An aspartate on a strand of the target, a DUF952 domain-containing protein from Rhodobacterales, is the most distinctive residue of this site, because both CDR1 and CDR2 of the starting nanobody converge on it.

Target sequence: MLIYKIFSDDEWATLQANGDTLGAPIDLADGFVHFSTAEQATETAAKHFAGRDGLMVLALDTDAMGEALKWEVSRGDALFPHLYRALRLDEVIWAKPLPLVDGRHQFPDDMTCG

Starting nanobody: EVQLVESGGGLVQAGGSLRLSCAASGFPVSMYGFGWYRQAPGKQRVVVASIGRGGGTWYPDSVKGRFTISRDNAKNTVYLQMNSLKPEDTAVYYCAKAGGDFYGVYFHWGQGTQVTVSS

Predicted starting complex, target first:
Amino acid sequence: MLIYKIFSDDEWATLQANGDTLGAPIDLADGFVHFSTAEQATETAAKHFAGRDGLMVLALDTDAMGEALKWEVSRGDALFPHLYRALRLDEVIWAKPLPLVDGRHQFPDDMTCG
Amino acid sequence: EVQLVESGGGLVQAGGSLRLSCAASGFPVSMYGFGWYRQAPGKQRVVVASIGRGGGTWYPDSVKGRFTISRDNAKNTVYLQMNSLKPEDTAVYYCAKAGGDFYGVYFHWGQGTQVTVSS
Repeated sequence: MLIYKIFSDDEWATLQANGDTLGAPIDLADGFVHFSTAEQATETAAKHFAGRDGLMVLALDTDAMGEALKWEVSRGDALFPHLYRALRLDEVIWAKPLPLVDGRHQFPDDMTCG
Repeated sequence: EVQLVESGGGLVQAGGSLRLSCAASGFPVSMYGFGWYRQAPGKQRVVVASIGRGGGTWYPDSVKGRFTISRDNAKNTVYLQMNSLKPEDTAVYYCAKAGGDFYGVYFHWGQGTQVTVSS
């Protein structure tokens, strides 16, 4: 199953430079890396990234993440994937720009709902 | 006022079963998602079952097939059925109601109930 992370270009550059990351400031504050399913990603962008350009969407395979990946109740009382360790660069399946076009983020076509 | 009260813990032999209850007051359990968490001595509190408002559930591999989270809307109670208990399941078990947005996962916690599994 694929899950997704929205990073700024700077956060993506940091992950590439260091080989791992504990995530964005919110991930550090909560103690785990926040991810979204394909179905959750559009609302995540609208609620938390509205109007921002310079974003990347990263795809990750849950099968590679092991026991550190947990599904917990979060936004809207739905289950969200949370990673209780550093995200590693070698876990990223692909990374693609998430452009802001006419006030809406344009997600890659290969984000299929699960 | 929002309250969660856990019960049903105790001492049980390995291979036995317990059902934990999380009685909710001040809100209907049908409207929210819940989790069961456990904390063994000297360890961090970790999730052992999650249930979303839509009824989807999740379990870590360590308890999958042995633990079942459920809710009873008429009794306004969330349950954790624990079967085939092992000594490593010994912990304080907490019921939690999640809430808030993506950036601030807000939990209401119960006081916890002790589960002790002897060999």

Numbering runs sequentially along each chain and follows no antibody scheme. The aspartate is target D77. Nearby, the nanobody's framework and CDR2 lie against target strand residues K70, W71 and E72, while CDR3 reaches across to target I26, H34 and H48.

All structures and binding effects here are computed estimates, and none has been tested by experiment. Each mutant is made from the best design so far, called the incumbent, and is compared with it.

## Mutant 1: Y103T

Binder Y103, in CDR3, rests against target I26 and H48 and forms a hydrogen bond to the H48 backbone. With threonine in its place, predicted binding is far weaker, and the starting design remains the incumbent.

The model finds no reliable placement for this mutant, so its contacts are unknown. Threonine keeps a hydroxyl but is probably too short to reach the helical residues that the tyrosine ring covers.

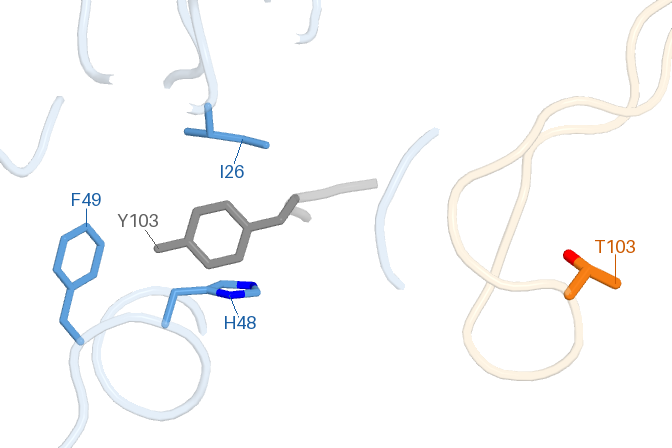
Y103T laid onto the incumbent's pose, with the old side chain in gray, the new one in orange, and target I26, H48 and F49 in blue. Throughout, dashed lines are the polar contacts of just the one model drawn; the text goes by what most predictions agree on, which may be fewer bonds.

## Mutant 2: G99D

G99D puts a charged side chain on a CDR3 glycine that has no consistent contact with the target. The mutation is predicted to be severely damaging and is dropped.

No dependable complex emerges, and direct contacts do not explain the loss. Glycine allows backbone angles that other residues disfavor, so the loop may need it to hold its shape.

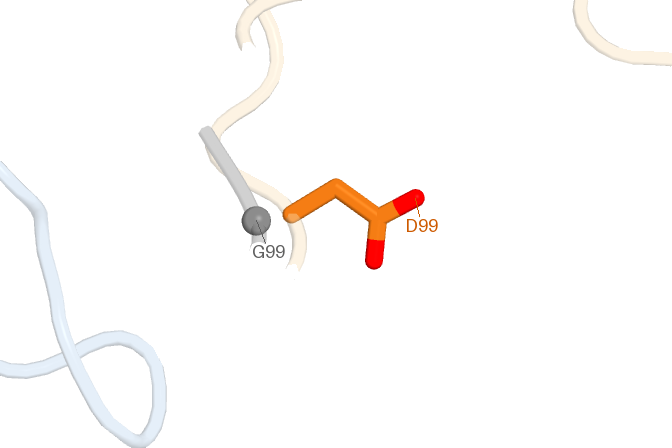
G99D overlaid on the incumbent's pose, with no target residue near enough to be drawn.

## Mutant 3: W58F

In CDR2, W58 lies against target K70 and W71, and W58F gives it a smaller aromatic ring. By the model, the mutant is much less likely to bind, so tryptophan stays.

The mutant's position on the target is uncertain. A broad indole suits the long lysine side chain and the neighboring tryptophan, and phenylalanine may cover too little of that surface.

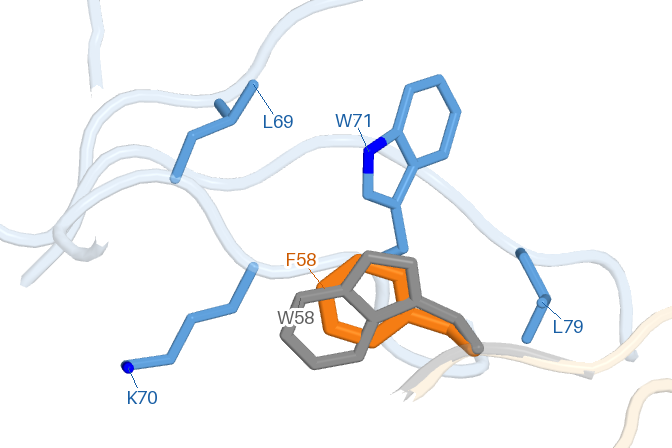
W58F superimposed on the incumbent's pose, beside target L69, K70, W71 and L79.

## Mutant 4: G33L

G33 of CDR1 forms a hydrogen bond to target D77 through its backbone. Replacing it with leucine brings a large predicted loss, and the incumbent stands.

The model cannot settle on a bound arrangement. A backbone hydrogen bond requires the two chains to approach closely, and a leucine side chain plausibly holds them apart.

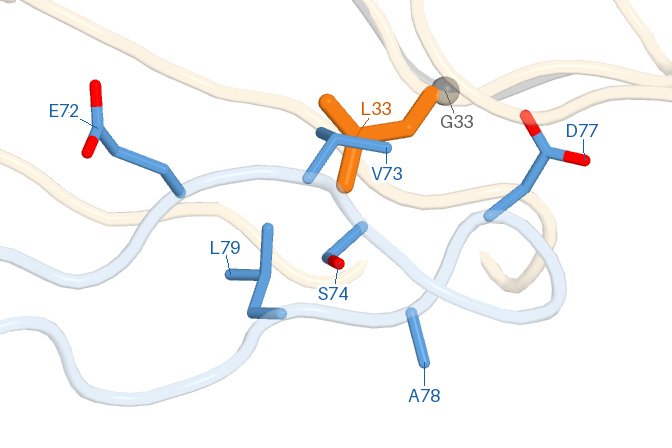
G33L laid onto the incumbent's pose, among target E72, V73, S74, D77, A78 and L79.

## Mutant 5: Y32R

The adjacent CDR1 residue, Y32, leans on target D77, and this mutant exchanges it for arginine. Predicted binding is stronger, so the Y32R design becomes the incumbent.

R32 keeps the contact with D77. Binder R53, already joined to D77 by a backbone hydrogen bond, now presses against it as well. A positive side chain probably complements the aspartate better than tyrosine does, although the model shows no salt bridge from R32.

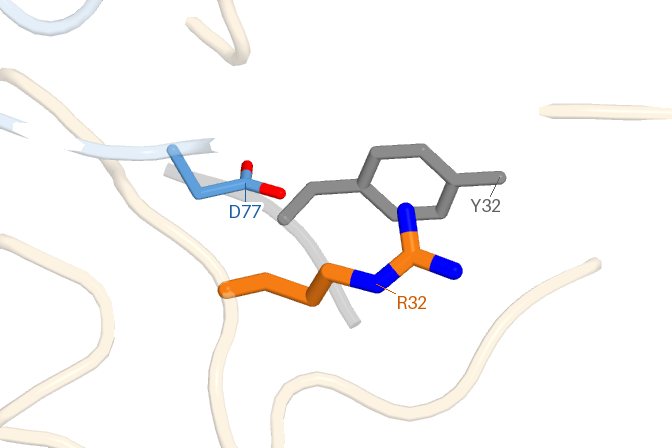
Y32R next to target D77.

## Mutant 6: A98H

A98, near the start of CDR3, touches target V73 and is changed here to histidine. The modelled interface deteriorates sharply, and the mutation is discarded.

There is no trustworthy complex from which to read new contacts. A rigid, polar ring may be hard to accommodate against the nonpolar valine.

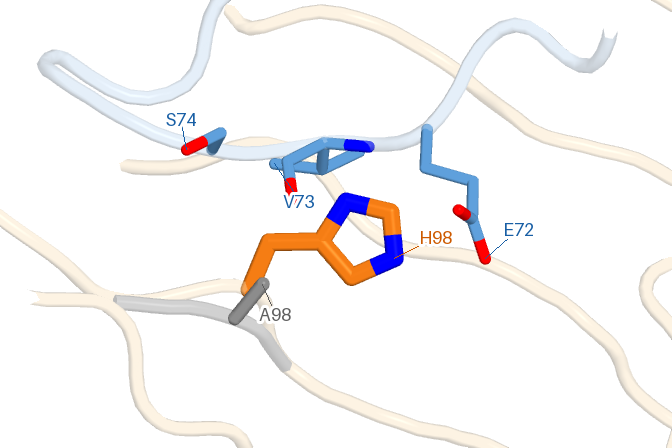
A98H overlaid on the incumbent's pose, facing target E72, V73 and S74.

## Mutant 7: S50G

S50 in CDR2 forms a hydrogen bond to the backbone of target W71 and touches target L79. S50G removes its side chain. Predicted binding falls steeply, so serine is retained.

The mutant has no well-defined docking position. Losing the hydroxyl presumably costs the bond to the target strand, and glycine may also loosen the binder's own backbone.

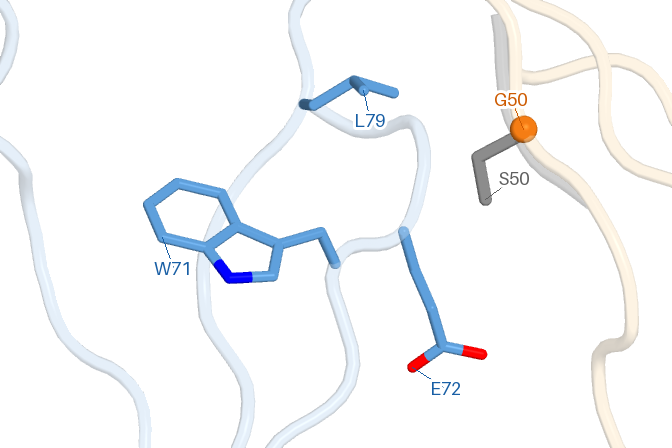
S50G laid onto the incumbent's pose, near target W71, E72 and L79.

## Mutant 8: G52R

G52R introduces arginine at a CDR2 glycine that only grazes target D77 and L79. The model rates this mutant far less likely to bind, and the incumbent is unchanged.

No convincing bound structure results. Positive charge near D77 is evidently not enough in itself. Arginine at position 32 replaces an already large residue, whereas here it probably finds no room.

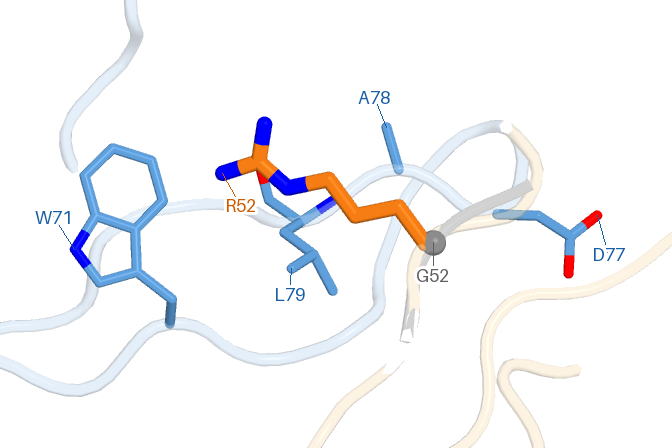
G52R superimposed on the incumbent's pose, with target W71, D77, A78 and L79.

## Mutant 9: A98M

Binder A98, the CDR3 contact for target V73, now becomes methionine. The mutation is predicted to be tolerated, with binding about the same, so the incumbent keeps its alanine.

M98 touches V73 just as A98 does. Size alone therefore seems not to explain the histidine result. A flexible, nonpolar chain can probably adapt to the space beside the valine, though its extra length finds no new partner.

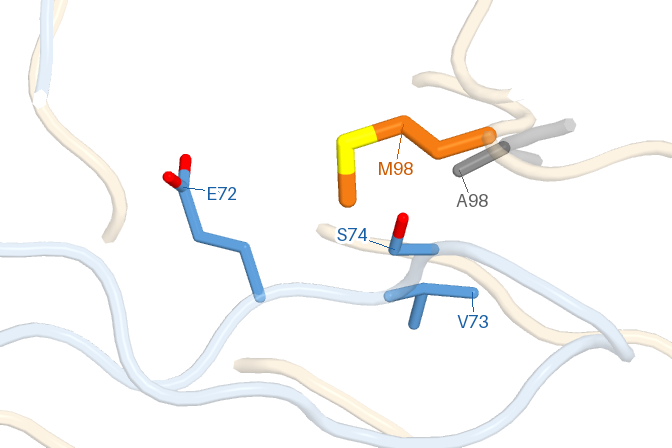
A98M beside target E72, V73 and S74.

## Mutant 10: G33T

G33T places threonine, smaller and more polar than leucine, at the CDR1 position whose backbone bonds to target D77. The result is a heavy predicted loss, and glycine stays.

The binder cannot be placed with confidence. Threonine branches right beside the main chain, where it could obstruct the approach to D77.

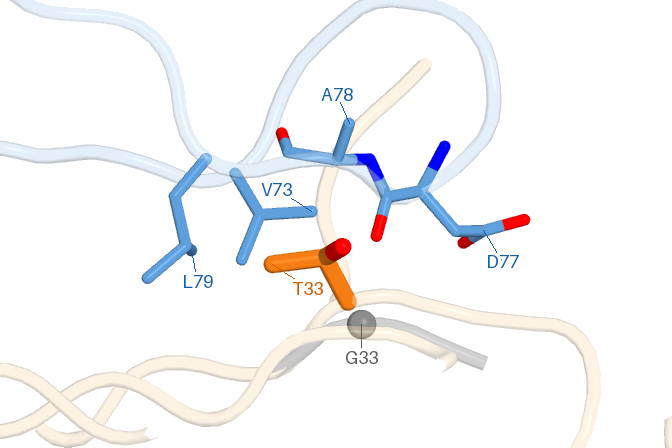
G33T overlaid on the incumbent's pose, with target V73, D77, A78 and L79.

## Mutant 11: G33K

G33K puts a flexible, positive side chain on the same binder glycine, next to its acidic partner, target D77. Predicted binding is much weaker, and the mutant is set aside.

The model offers no reliable complex. Lysine can pair with aspartate in principle, but any attraction seems to be outweighed by the cost of fitting a side chain here.

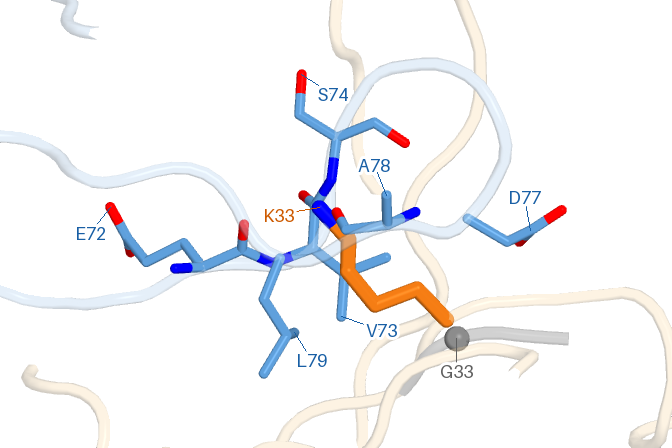
G33K laid onto the incumbent's pose, among target E72, V73, S74, D77, A78 and L79.

## Mutant 12: G35V

Binder G35, at the end of CDR1, makes no persistent contact with the target. Changing it to valine is predicted to be highly damaging, and the incumbent holds.

The binding geometry becomes uncertain, with no lost contact to account for it. Valine might crowd neighboring binder residues or nearby target V73.

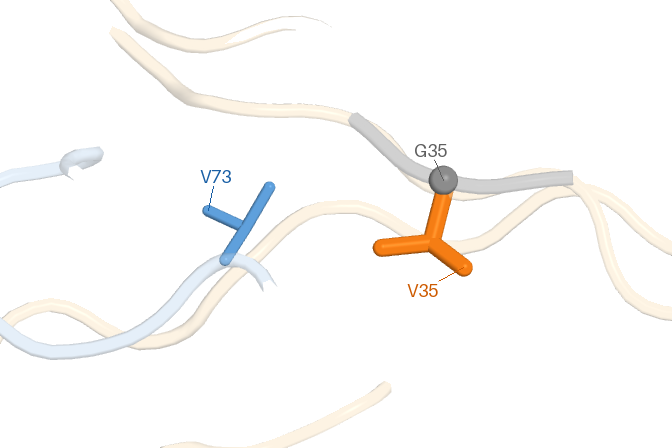
G35V superimposed on the incumbent's pose, near target V73.

## Mutant 13: S50W

S50W sets the largest side chain where the binder's serine meets the target's W71 backbone and L79. The modelled interface deteriorates badly, so the mutation is not kept.

New contacts cannot be assigned with any confidence. Tryptophan lacks the hydroxyl and probably overfills the space. Taken with S50G, this suggests that the position needs both small size and a hydrogen-bonding group.

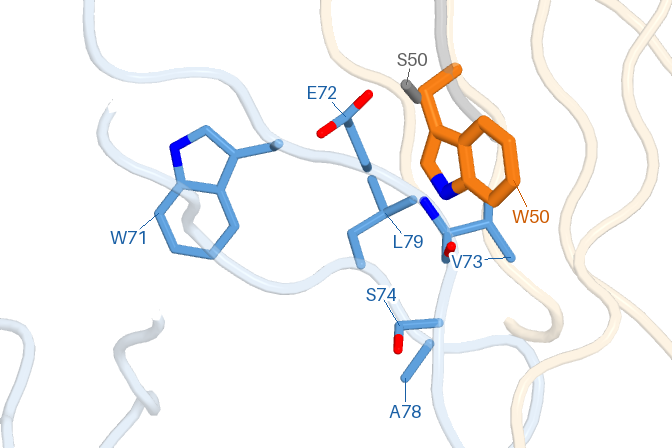
S50W overlaid on the incumbent's pose, with target W71, E72, V73, S74, A78 and L79.

## Mutant 14: G33I

Isoleucine, branched and hydrophobic, replaces binder G33 at its backbone contact with target D77. By the model, binding becomes far less likely, and the incumbent is retained.

Again no clear docking arrangement appears. Isoleucine combines the bulk of leucine with the branching of threonine, and likely causes similar crowding.

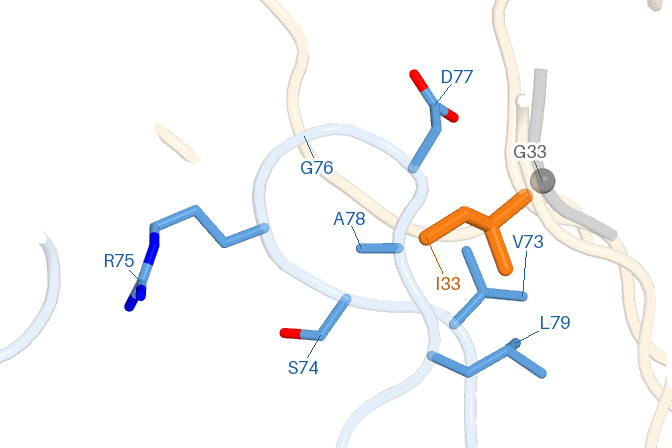
G33I laid onto the incumbent's pose, alongside the target stretch from V73 to L79.

## Mutant 15: G33S

G33S adds only a small polar side chain to the binder glycine that bonds to target D77. The predicted loss is large, and G33 remains.

This mutant also lacks a dependable placement. Serine, threonine, leucine, isoleucine and lysine differ widely yet fare alike, which points to a need for glycine itself. Either its lack of a side chain or its backbone freedom could be the reason.

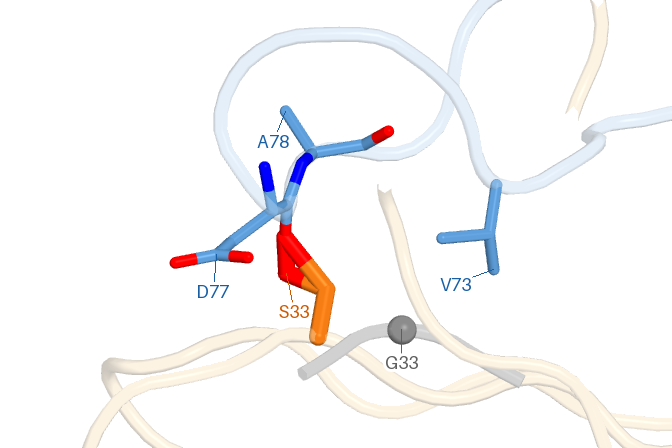
G33S with target V73, D77 and A78.

## Mutant 16: F102D

In the incumbent, F102 of CDR3 sits against target H48. F102D trades its aromatic ring for a short acidic side chain. The mutation is predicted to be strongly advantageous, and it joins Y32R in a new incumbent.

D102 contacts target R75 and F80 instead of H48. A carboxylate plausibly suits the positive surroundings of R75, although the modelled contact is not a salt bridge. The smaller residue may also let the loop settle more closely, so a large hydrophobic side chain is not always the best filling for an interface.

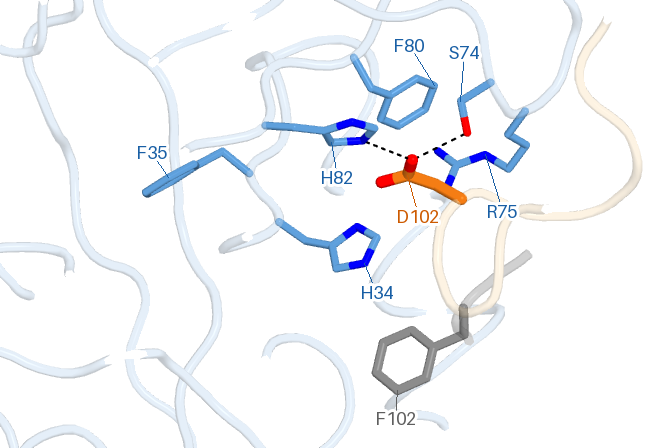
F102D with the previous binder laid onto the new pose, showing target H34, F35, S74, R75, F80 and H82.

## Mutant 17: Y103P

Binder Y103 now nestles among target I26, H34, H48 and F49, and this mutant replaces it with proline. Predicted binding is far weaker, so tyrosine is kept.

P103 makes no lasting contact with the target, the binder shifts, and the backbone hydrogen bond from binder G104 to target D30 disappears. Proline may distort the loop, but threonine also gives a large predicted loss here, so the missing tyrosine side chain is the simplest shared explanation.

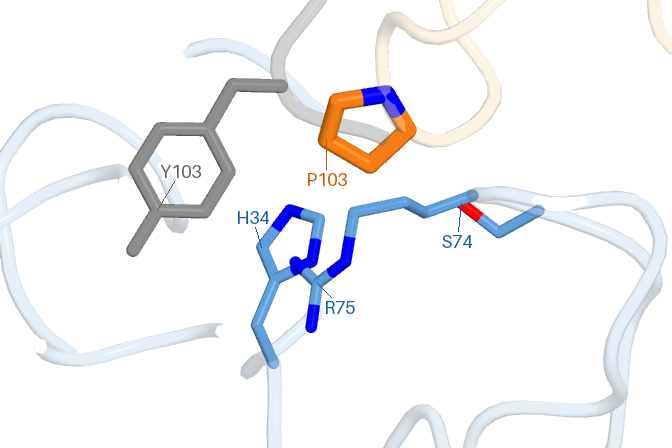
Y103P with the previous binder laid onto the new pose, showing target H34, S74 and R75.

## What the target asks of a binder

The best design overall carries Y32R and F102D. Its predicted binding is far stronger than that of the starting nanobody, and its interface is modelled with confidence.

Final sequence: EVQLVESGGGLVQAGGSLRLSCAASGFPVSMRGFGWYRQAPGKQRVVVASIGRGGGTWYPDSVKGRFTISRDNAKNTVYLQMNSLKPEDTAVYYCAKAGGDDYGVYFHWGQGTQVTVSS

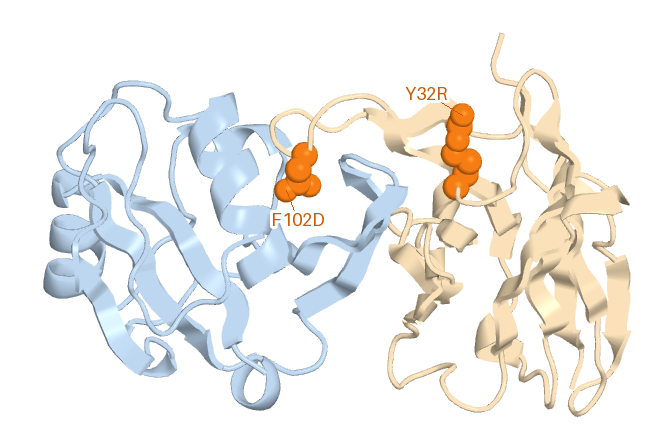
The whole final complex, with the target in pale blue, the binder in pale orange, and the side chains introduced by Y32R and F102D as orange spheres.

Around target D77, the predictions favor close backbone contact with positive side chains nearby. Binder G33 and R53 supply backbone hydrogen bonds, R32 rests against the aspartate, and K97 forms a salt bridge with it in the final model.

Along the target strand from K70 to S74, they favor the small hydroxyl side chain of binder S50, the broad ring of W58, and nonpolar alanine or methionine at position 98. Framework Y37 forms a hydrogen bond to target E72 and V47 touches target K70 and E72, though no mutant tests either.

In CDR3, the predictions favor aspartate at 102, facing target R75 and F80, and tyrosine at 103, against target I26, H34, H48 and F49. The final model flanks this pair with a salt bridge from binder D101 to target K47 and a backbone hydrogen bond from binder G104 to target D30.

The predictions argue against every side chain tried at binder G33, against removing or greatly enlarging the side chain of S50, against shrinking W58 or Y103, and against histidine at 98. They also favor leaving G35, G52 and G99 alone, on the evidence of one mutant each: a glycine with little or no target contact is not necessarily free to change.